The target was a bacterial transcriptional repressor, possibly a single domain of the protein.

Target sequence: MLQSTAVSDGTSGDVIGVLRARGLRMTPQRRAIVAEIMRTRGHISPTALARKVQGEMPGVNASTVYRTLSLLEEVGVLSHAHLEGGAEYHRAEEAGHVHLTCSNCGAEDDLSLEEAEALSNLIERHREFLPDLTHFAISGLCAECRRLAG

Starting minibinder sequence: QMSYLQALYQAALLINRIKKAKSKKEIEKLKKEMEELIKEFKKVRVTKKQKKVFLKSVAEFKKILKEKQ

This is the structural model for those sequences.
């Protein structure tokens, strides 16, 4: 109906707030670029993003879009992967929260964020597929159950 | 629970406040606030890049703090 499913103003606004607090001018162009980035789930192609932003704001220079992506990567909002087709981005939190569940005893653990990012990047690099690991669980045997089985 | 963006934002605010702080009392208050932020940040799930960025902010704060002492 009238339900807005747009990215929360808090999410885009939080990023804009961080950048302003770090001394960056948040021009209308940069704010629009950040908003578009934060509305994008998954893979962000720099060239596709630039075309989309320019469609909404024809006066925006593509170099401004590329610099904004680089800036967001530098401050840890975006993660950057080198894919065969060039550099691509995704939001850092989309590396996910990968749970480990023991199929024998039900023990639970998590991959570290670094481990989850490495897994995601491996899939992206080899399959050109950006996995959604935000609600992902891996079943296996915990150290204790492996020891007992051995 | 504090997010990475919240921690980074708070660090940026503390840097701006320590730059403007004039009294020894305010400077000491800001020092304690940064110490508390660091403790809370240790609980935050972050990437290696995010940890590096946050620690650079802490280093900038400490540099300014030293200059005012």
């Amino acid at each position: 109906m009238l339900q807005s499913t747009a990215v929360s103003d808090g999410t885009s606004g939080d990023v804009i707030g961080v950048l302003r607090a770090r001394g960056l001018r948040m021009t209308p162009q940069r704010r629009a670029i950040v908003a578009e980035i934060m509305r994008t789930r998954g893979h962000i192609s720099p060239t596709a993003l630039a075309r989309k932003v320019q469609g909404e704001m024809p006066g925006v220079n593509a170099s401004t879009v590329y610099r904004t992506l680089s800036l967001l990567e530098e401050v840890g909002v975006l993660s950057h992967a080198h894919l065969e087709g060039g550099a691509e981005y995704h939001r850092a939190e989309e590396a996910g929260h990968v749970h480990l569940t023991c199929s024998n005893c039900g023990a639970e653990d998590d991959l570290s964020l670094e481990e989850a990012e490495a897994l995601s990047n491996l899939i992206e690099r080899h399959r050109e597929f950006l996995p959604d690991l935000t609600h992902f669980a891996i079943s296996g045997l915990c150290a204790e159950c492996r020891r007992l089985a051995g | 629970q504090m997010s990475y963006l919240q921690a980074l934002y708070q660090a940026a605010l503390l840097i701006n406040r320590i730059k403007k702080a004039k009294s020894k009392k305010e400077i000491e208050k800001l020092k304690k606030e940064m110490e508390e932020l660091i403790k809370e940040f240790k609980k935050v799930r972050v990437t290696k890049k995010q940890k590096k960025v946050f620690l650079k902010s802490v280093a900038e704060f400490k540099k300014i703090l030293k200059e005012k002492q």

All structures and effects were computed rather than measured, with each edit judged by comparing predicted interfaces.

The first step was Arg45→Leu, in a binder loop where the arginine hydrogen-bonded to the backbone of target Gly96 and lay against His97 and Leu113. The edit was predicted to diminish binding sharply, and the starting sequence remained the working design. The variant could not be placed reliably on the target, so any explanation is tentative, but leucine lacks arginine's reach and hydrogen-bonding group.

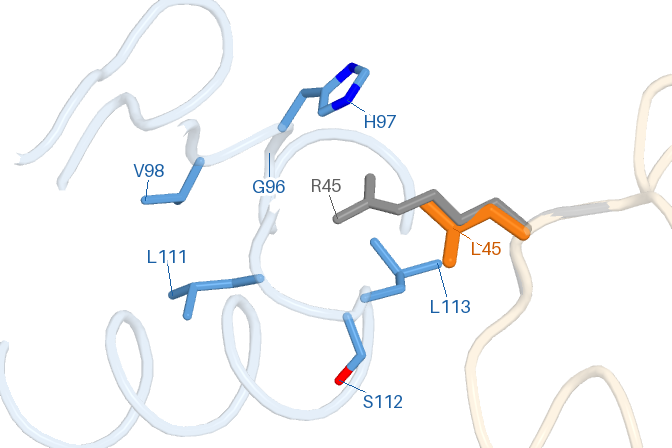
Arg45→Leu overlaid on the earlier pose near target Gly96, His97 and Leu113, with the old side chain gray, the new one orange and target residues blue. Each close-up shows one of several predicted models, with close polar atoms joined by dashes; the text counts only contacts that most of the models share.

Ala12→Tyr enlarged a residue in the binder's first helix that touched only target Ala21. Predicted binding was boosted, and this variant became the working design. The tyrosine reached target Val18 and Arg22 as well as Ala21, while binder Leu8 gained contact with target Val75. The ring probably covered nonpolar surface that alanine had left open.

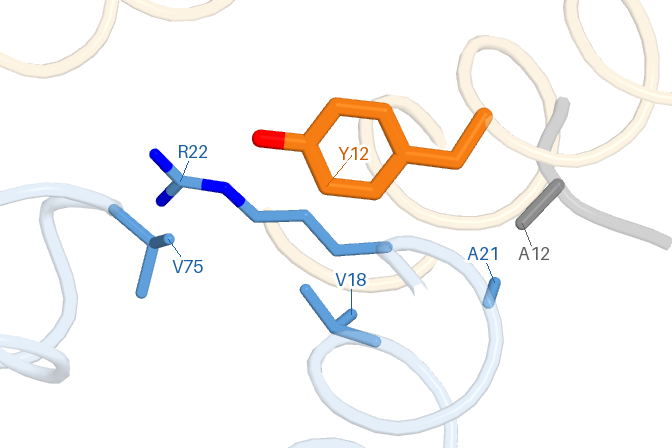
Ala12→Tyr with target Val18, Ala21, Arg22 and Val75.

One turn away, Leu8→Trp replaced the leucine resting on target Val18 and Val75. This was predicted to diminish binding and was dropped. The binder shifted, and tryptophan lay against target Val18, Ala21 and Arg22. Binder Tyr9 and Tyr12 both lost contacts, suggesting that the bulky ring crowded its neighbors off a surface they already covered.

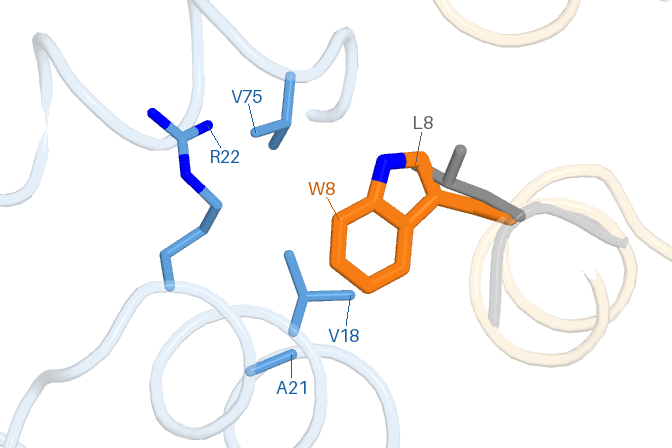
Leu8→Trp with target Val18, Ala21, Arg22 and Val75.

Leu5→Phe altered a first-helix residue that sat against target Asp14. With predicted binding diminished, leucine was kept. Phenylalanine touched target Val15 and Val77 in addition to Asp14, so the contacts did not explain the loss.

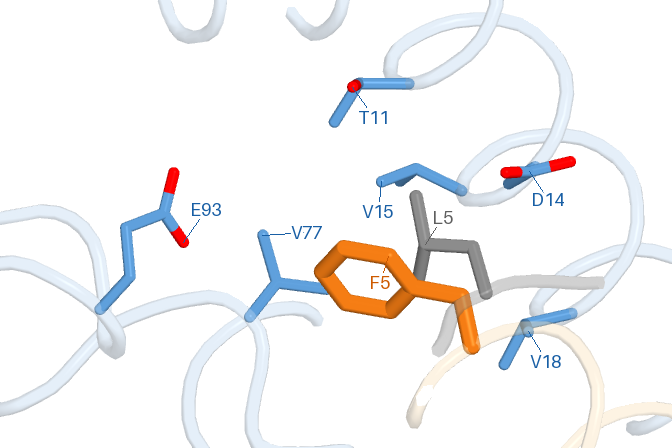
Leu5→Phe with target Asp14, Val15 and Val77.

Further along that helix, Asn16→Ile replaced a side chain hydrogen-bonded to the backbone of target Ala21. A large drop in predicted binding ruled it out. Isoleucine still touched Ala21 but could not form the bond, which was probably an important anchor.

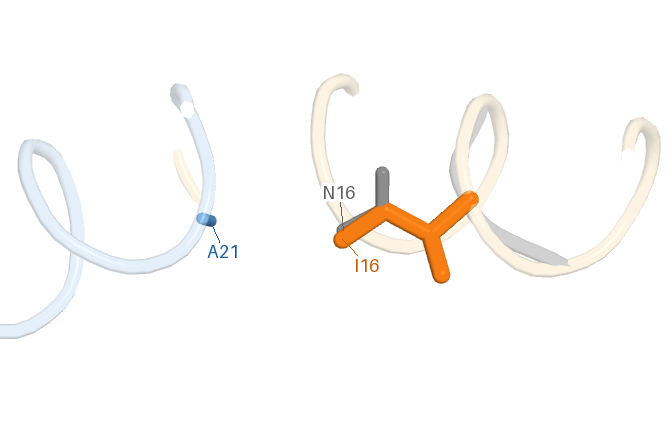
Asn16→Ile with target Ala21.

Tyr12→Asp put a short acid in place of the ring covering target Val18, Ala21 and Arg22. It was predicted to diminish binding, so tyrosine stayed. Aspartate formed a salt bridge with Arg22 but lost the other contacts, the pose shifted, and binder Leu8 left target Val75. Together with the alanine result, this suggested that broad coverage mattered more here than charge pairing.

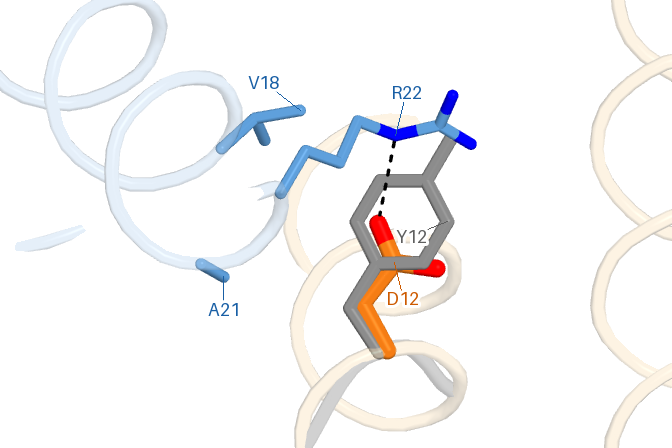
Tyr12→Asp with target Val18, Ala21 and Arg22.

Leu5→Lys introduced a positive charge where leucine met target Asp14. Binding was predicted to be greatly diminished, and the edit was discarded. Rather than pairing with Asp14, the lysine hydrogen-bonded to the backbone of target Glu73 and touched Gly76 and Ser79, with the binder in a different pose. The charge may have been poorly accommodated in the original arrangement.

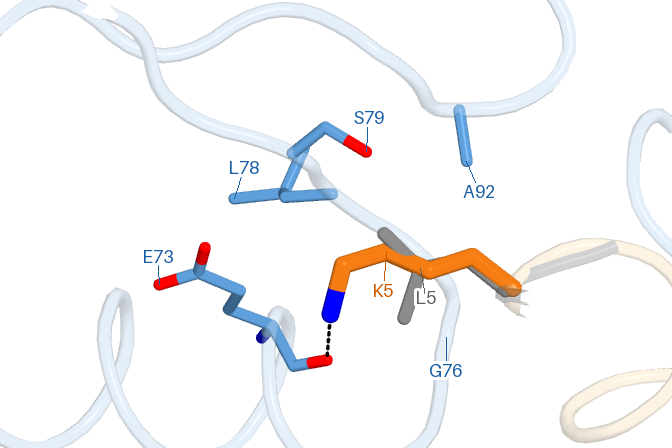
Leu5→Lys with target Glu73, Gly76 and Ser79.

Tyr4→Phe removed the hydroxyl from a first-helix residue that hydrogen-bonded to the backbone of target Val75 and rested on Gly76. The prediction was for diminished binding, and the working design stood. Phenylalanine lay against both residues, pointing to the missing hydrogen bond as the likely cost. New bonds from binder Arg45 and Lys49 evidently did not compensate.

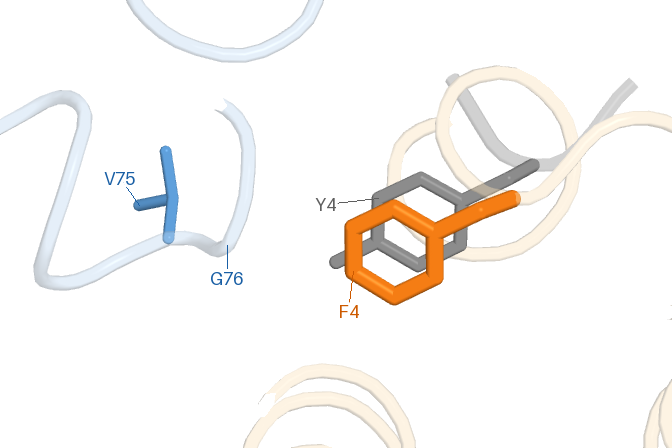
Tyr4→Phe with target Val75 and Gly76.

In the binder's third helix, Val53→Lys changed the residue nestled against target Val75. This edit was predicted to diminish binding severely and was not kept. No dependable pose emerged, although forcing a long, charged side chain into a small nonpolar contact was a plausible cause.

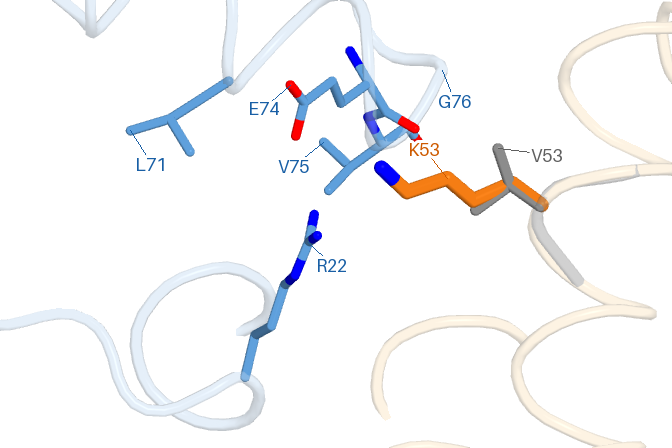
Val53→Lys overlaid on the earlier pose near target Glu74, Val75 and Gly76.

Leu5→Arg returned to the leucine beside target Asp14. Predicted binding was diminished, though less than with lysine, and leucine was retained. The binder again adopted a different pose, with arginine forming a salt bridge and a backbone hydrogen bond to target Glu73 and touching Gly76 and Ser79. Across the three substitutions, a moderately sized aliphatic side chain appeared to suit this position best.

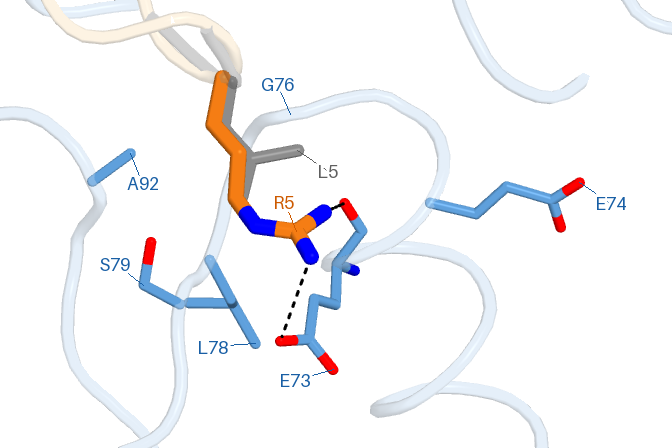
Leu5→Arg with target Glu73, Gly76 and Ser79.

Lys49→Gln neutralized a third-helix residue that formed a salt bridge with target Glu73 and lay against Glu74. The edit was predicted to boost binding and joined Tyr12 in the working design. Glutamine hydrogen-bonded to the backbones of target Glu73 and Leu78, and to Ser79. Because an amide can both donate and accept hydrogen bonds, it probably matched this strand edge better than lysine did.

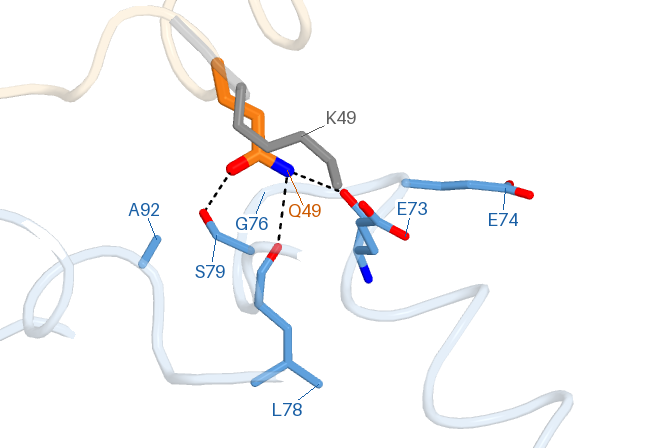
Lys49→Gln with target Glu73, Leu78 and Ser79.

Lys51→Arg exchanged basic residues at a third-helix position with no consistent target contact. Predicted binding was essentially unchanged, and lysine stayed. Arginine only grazed target Glu114, apparently too lightly to matter.

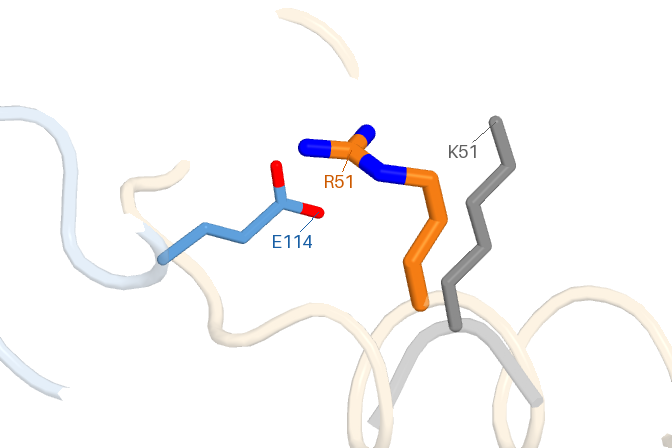
Lys51→Arg with target Glu114.

Tyr9→Glu replaced a first-helix ring that lay across target Gly17, Val18 and Ala21. A boost in predicted binding followed, and the edit was carried forward. Glutamate kept the contacts with Gly17 and Val18, while binder Leu13 took up contact with Ala21. No new salt bridge accounted for the gain, but removing the ring may have let the helix settle more closely.

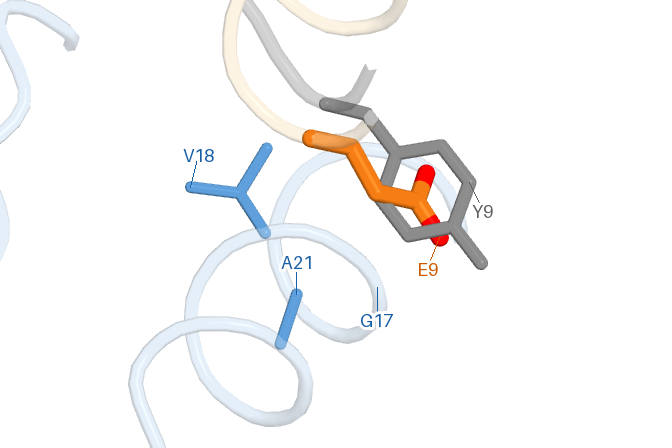
Tyr9→Glu with target Gly17, Val18 and Ala21.

Lys51→Arg was then tried on the updated working design, where the lysine still had no regular partner on the target. Again there was no appreciable predicted effect, and the edit was left out. Arginine made no lasting contact either, consistent with a position outside the interface.

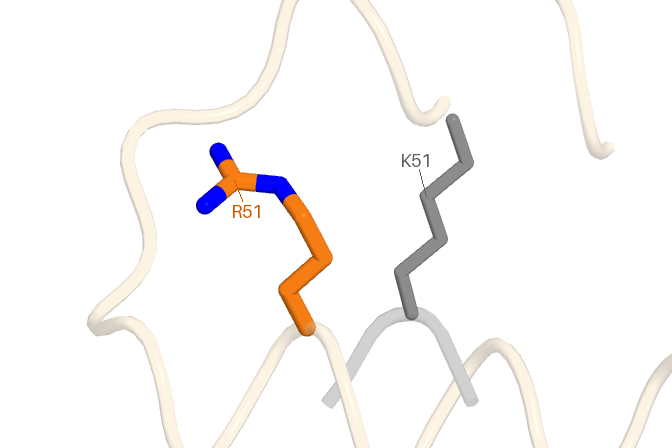
Lys51→Arg, with no target residue close enough to be drawn.

Gln10→Ala shortened a first-helix side chain that made no persistent contact with the target. Binding was predicted to stay about the same, so glutamine remained. Alanine likewise formed no stable contact, which probably explained the indifference.

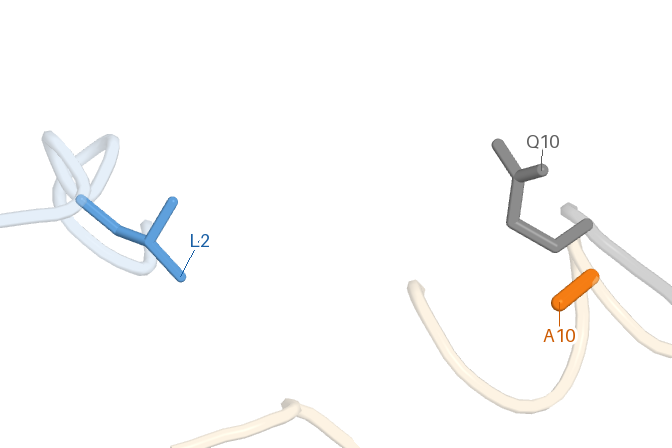
Gln10→Ala with target Leu2.

Val53→Ile added a carbon to the side chain against target Val75. It left predicted binding about level and was not adopted. Isoleucine kept that contact as the pose shifted, and binder Tyr4 also came to rest on Val75. The site thus seemed to tolerate a slightly larger nonpolar residue, in contrast to lysine.

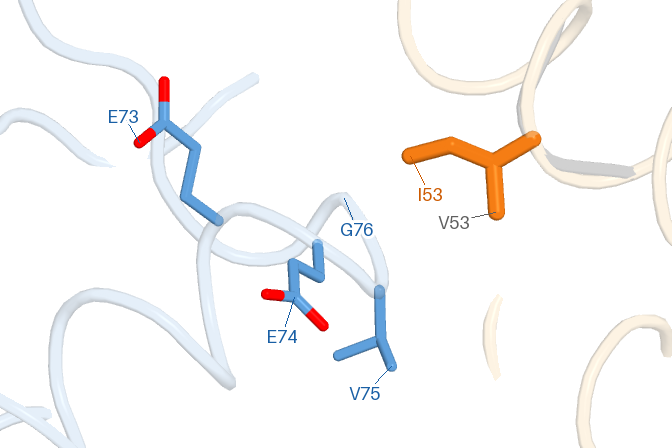
Val53→Ile with target Glu74, Val75 and Gly76.

Lys48→Glu reversed the charge of a third-helix residue that did not reliably touch the target. The prediction showed little change in binding, and lysine was kept. Glutamate also stayed clear of the target, so the charge here probably had little influence.

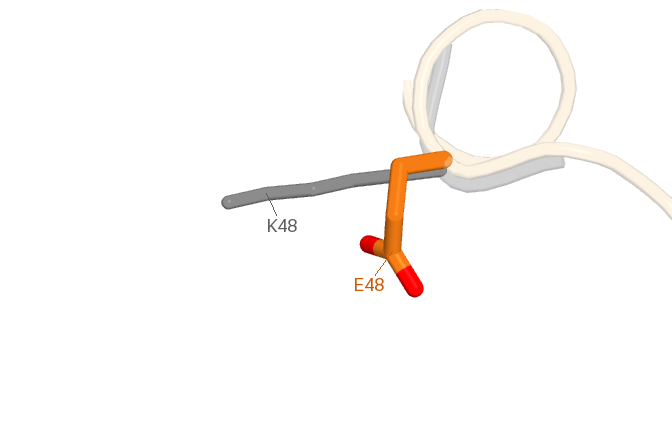
Lys48→Glu, with no target residue close enough to be drawn.

Leu13→Val trimmed the first-helix residue that had come to lie on target Ala21. Predicted binding held roughly steady, and the working design was left as it was. Valine only brushed Ala21, suggesting that this contact contributed little.

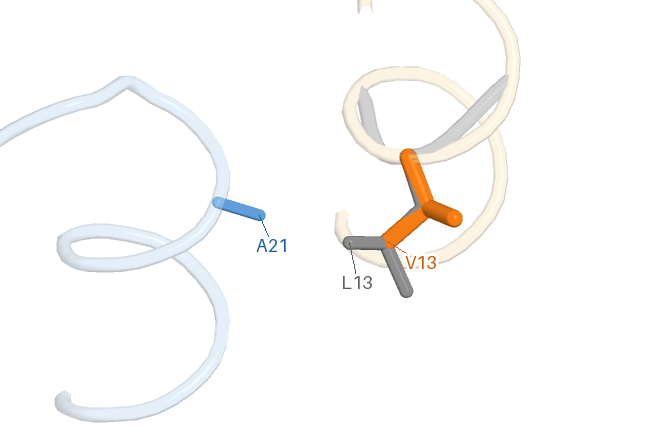
Leu13→Val with target Ala21.

The best design overall carried Tyr9→Glu/Ala12→Tyr/Lys49→Gln. Its interface was modelled with confidence, and together the edits were predicted to boost binding greatly over the start.

Final minibinder sequence: QMSYLQALEQAYLLINRIKKAKSKKEIEKLKKEMEELIKEFKKVRVTKQQKKVFLKSVAEFKKILKEKQ

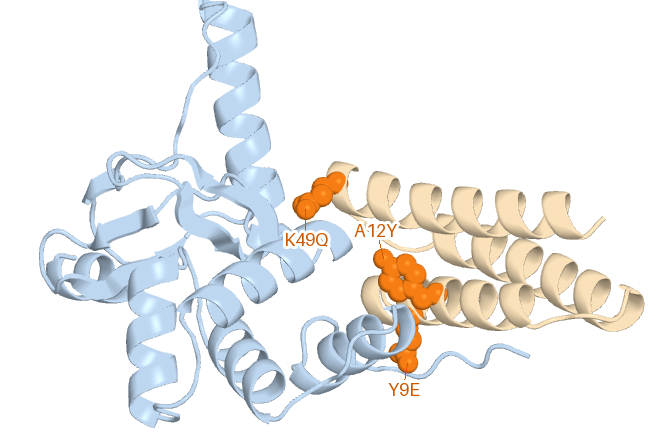
The final complex, with the target pale blue, the binder pale orange and the side chains that differ from the start as orange spheres.

Overall, the predictions favored a binder that covered the nonpolar surface around target Val18, Ala21 and Val75 and secured it with hydrogen bonds to the target backbone. The preferred covering residues were leucines at binder positions 5 and 8, a broad aromatic ring at 12, and valine or isoleucine at 53, with glutamate preferred over tyrosine at 9. The favored polar anchors were binder Tyr4 to target Val75, Asn16 to Ala21, and Gln49 to Glu73, Leu78 and Ser79. Binder Gln50 also bonded to the backbone of target Gly76 but was never varied. Binder positions 10, 13, 48 and 51 tolerated the edits tried.

The predictions argued against larger rings at binder positions 5 and 8, positive charge at 5 and 53, a short acid at 12, and removal of the hydrogen-bonding groups at 4 and 16. Leucine at 45 was also disfavored in the starting design, although Arg45 was not among the final contacts. Salt bridges alone were a poor guide, since well-fitted packing and neutral hydrogen bonds were predicted to serve better at positions 5, 12 and 49.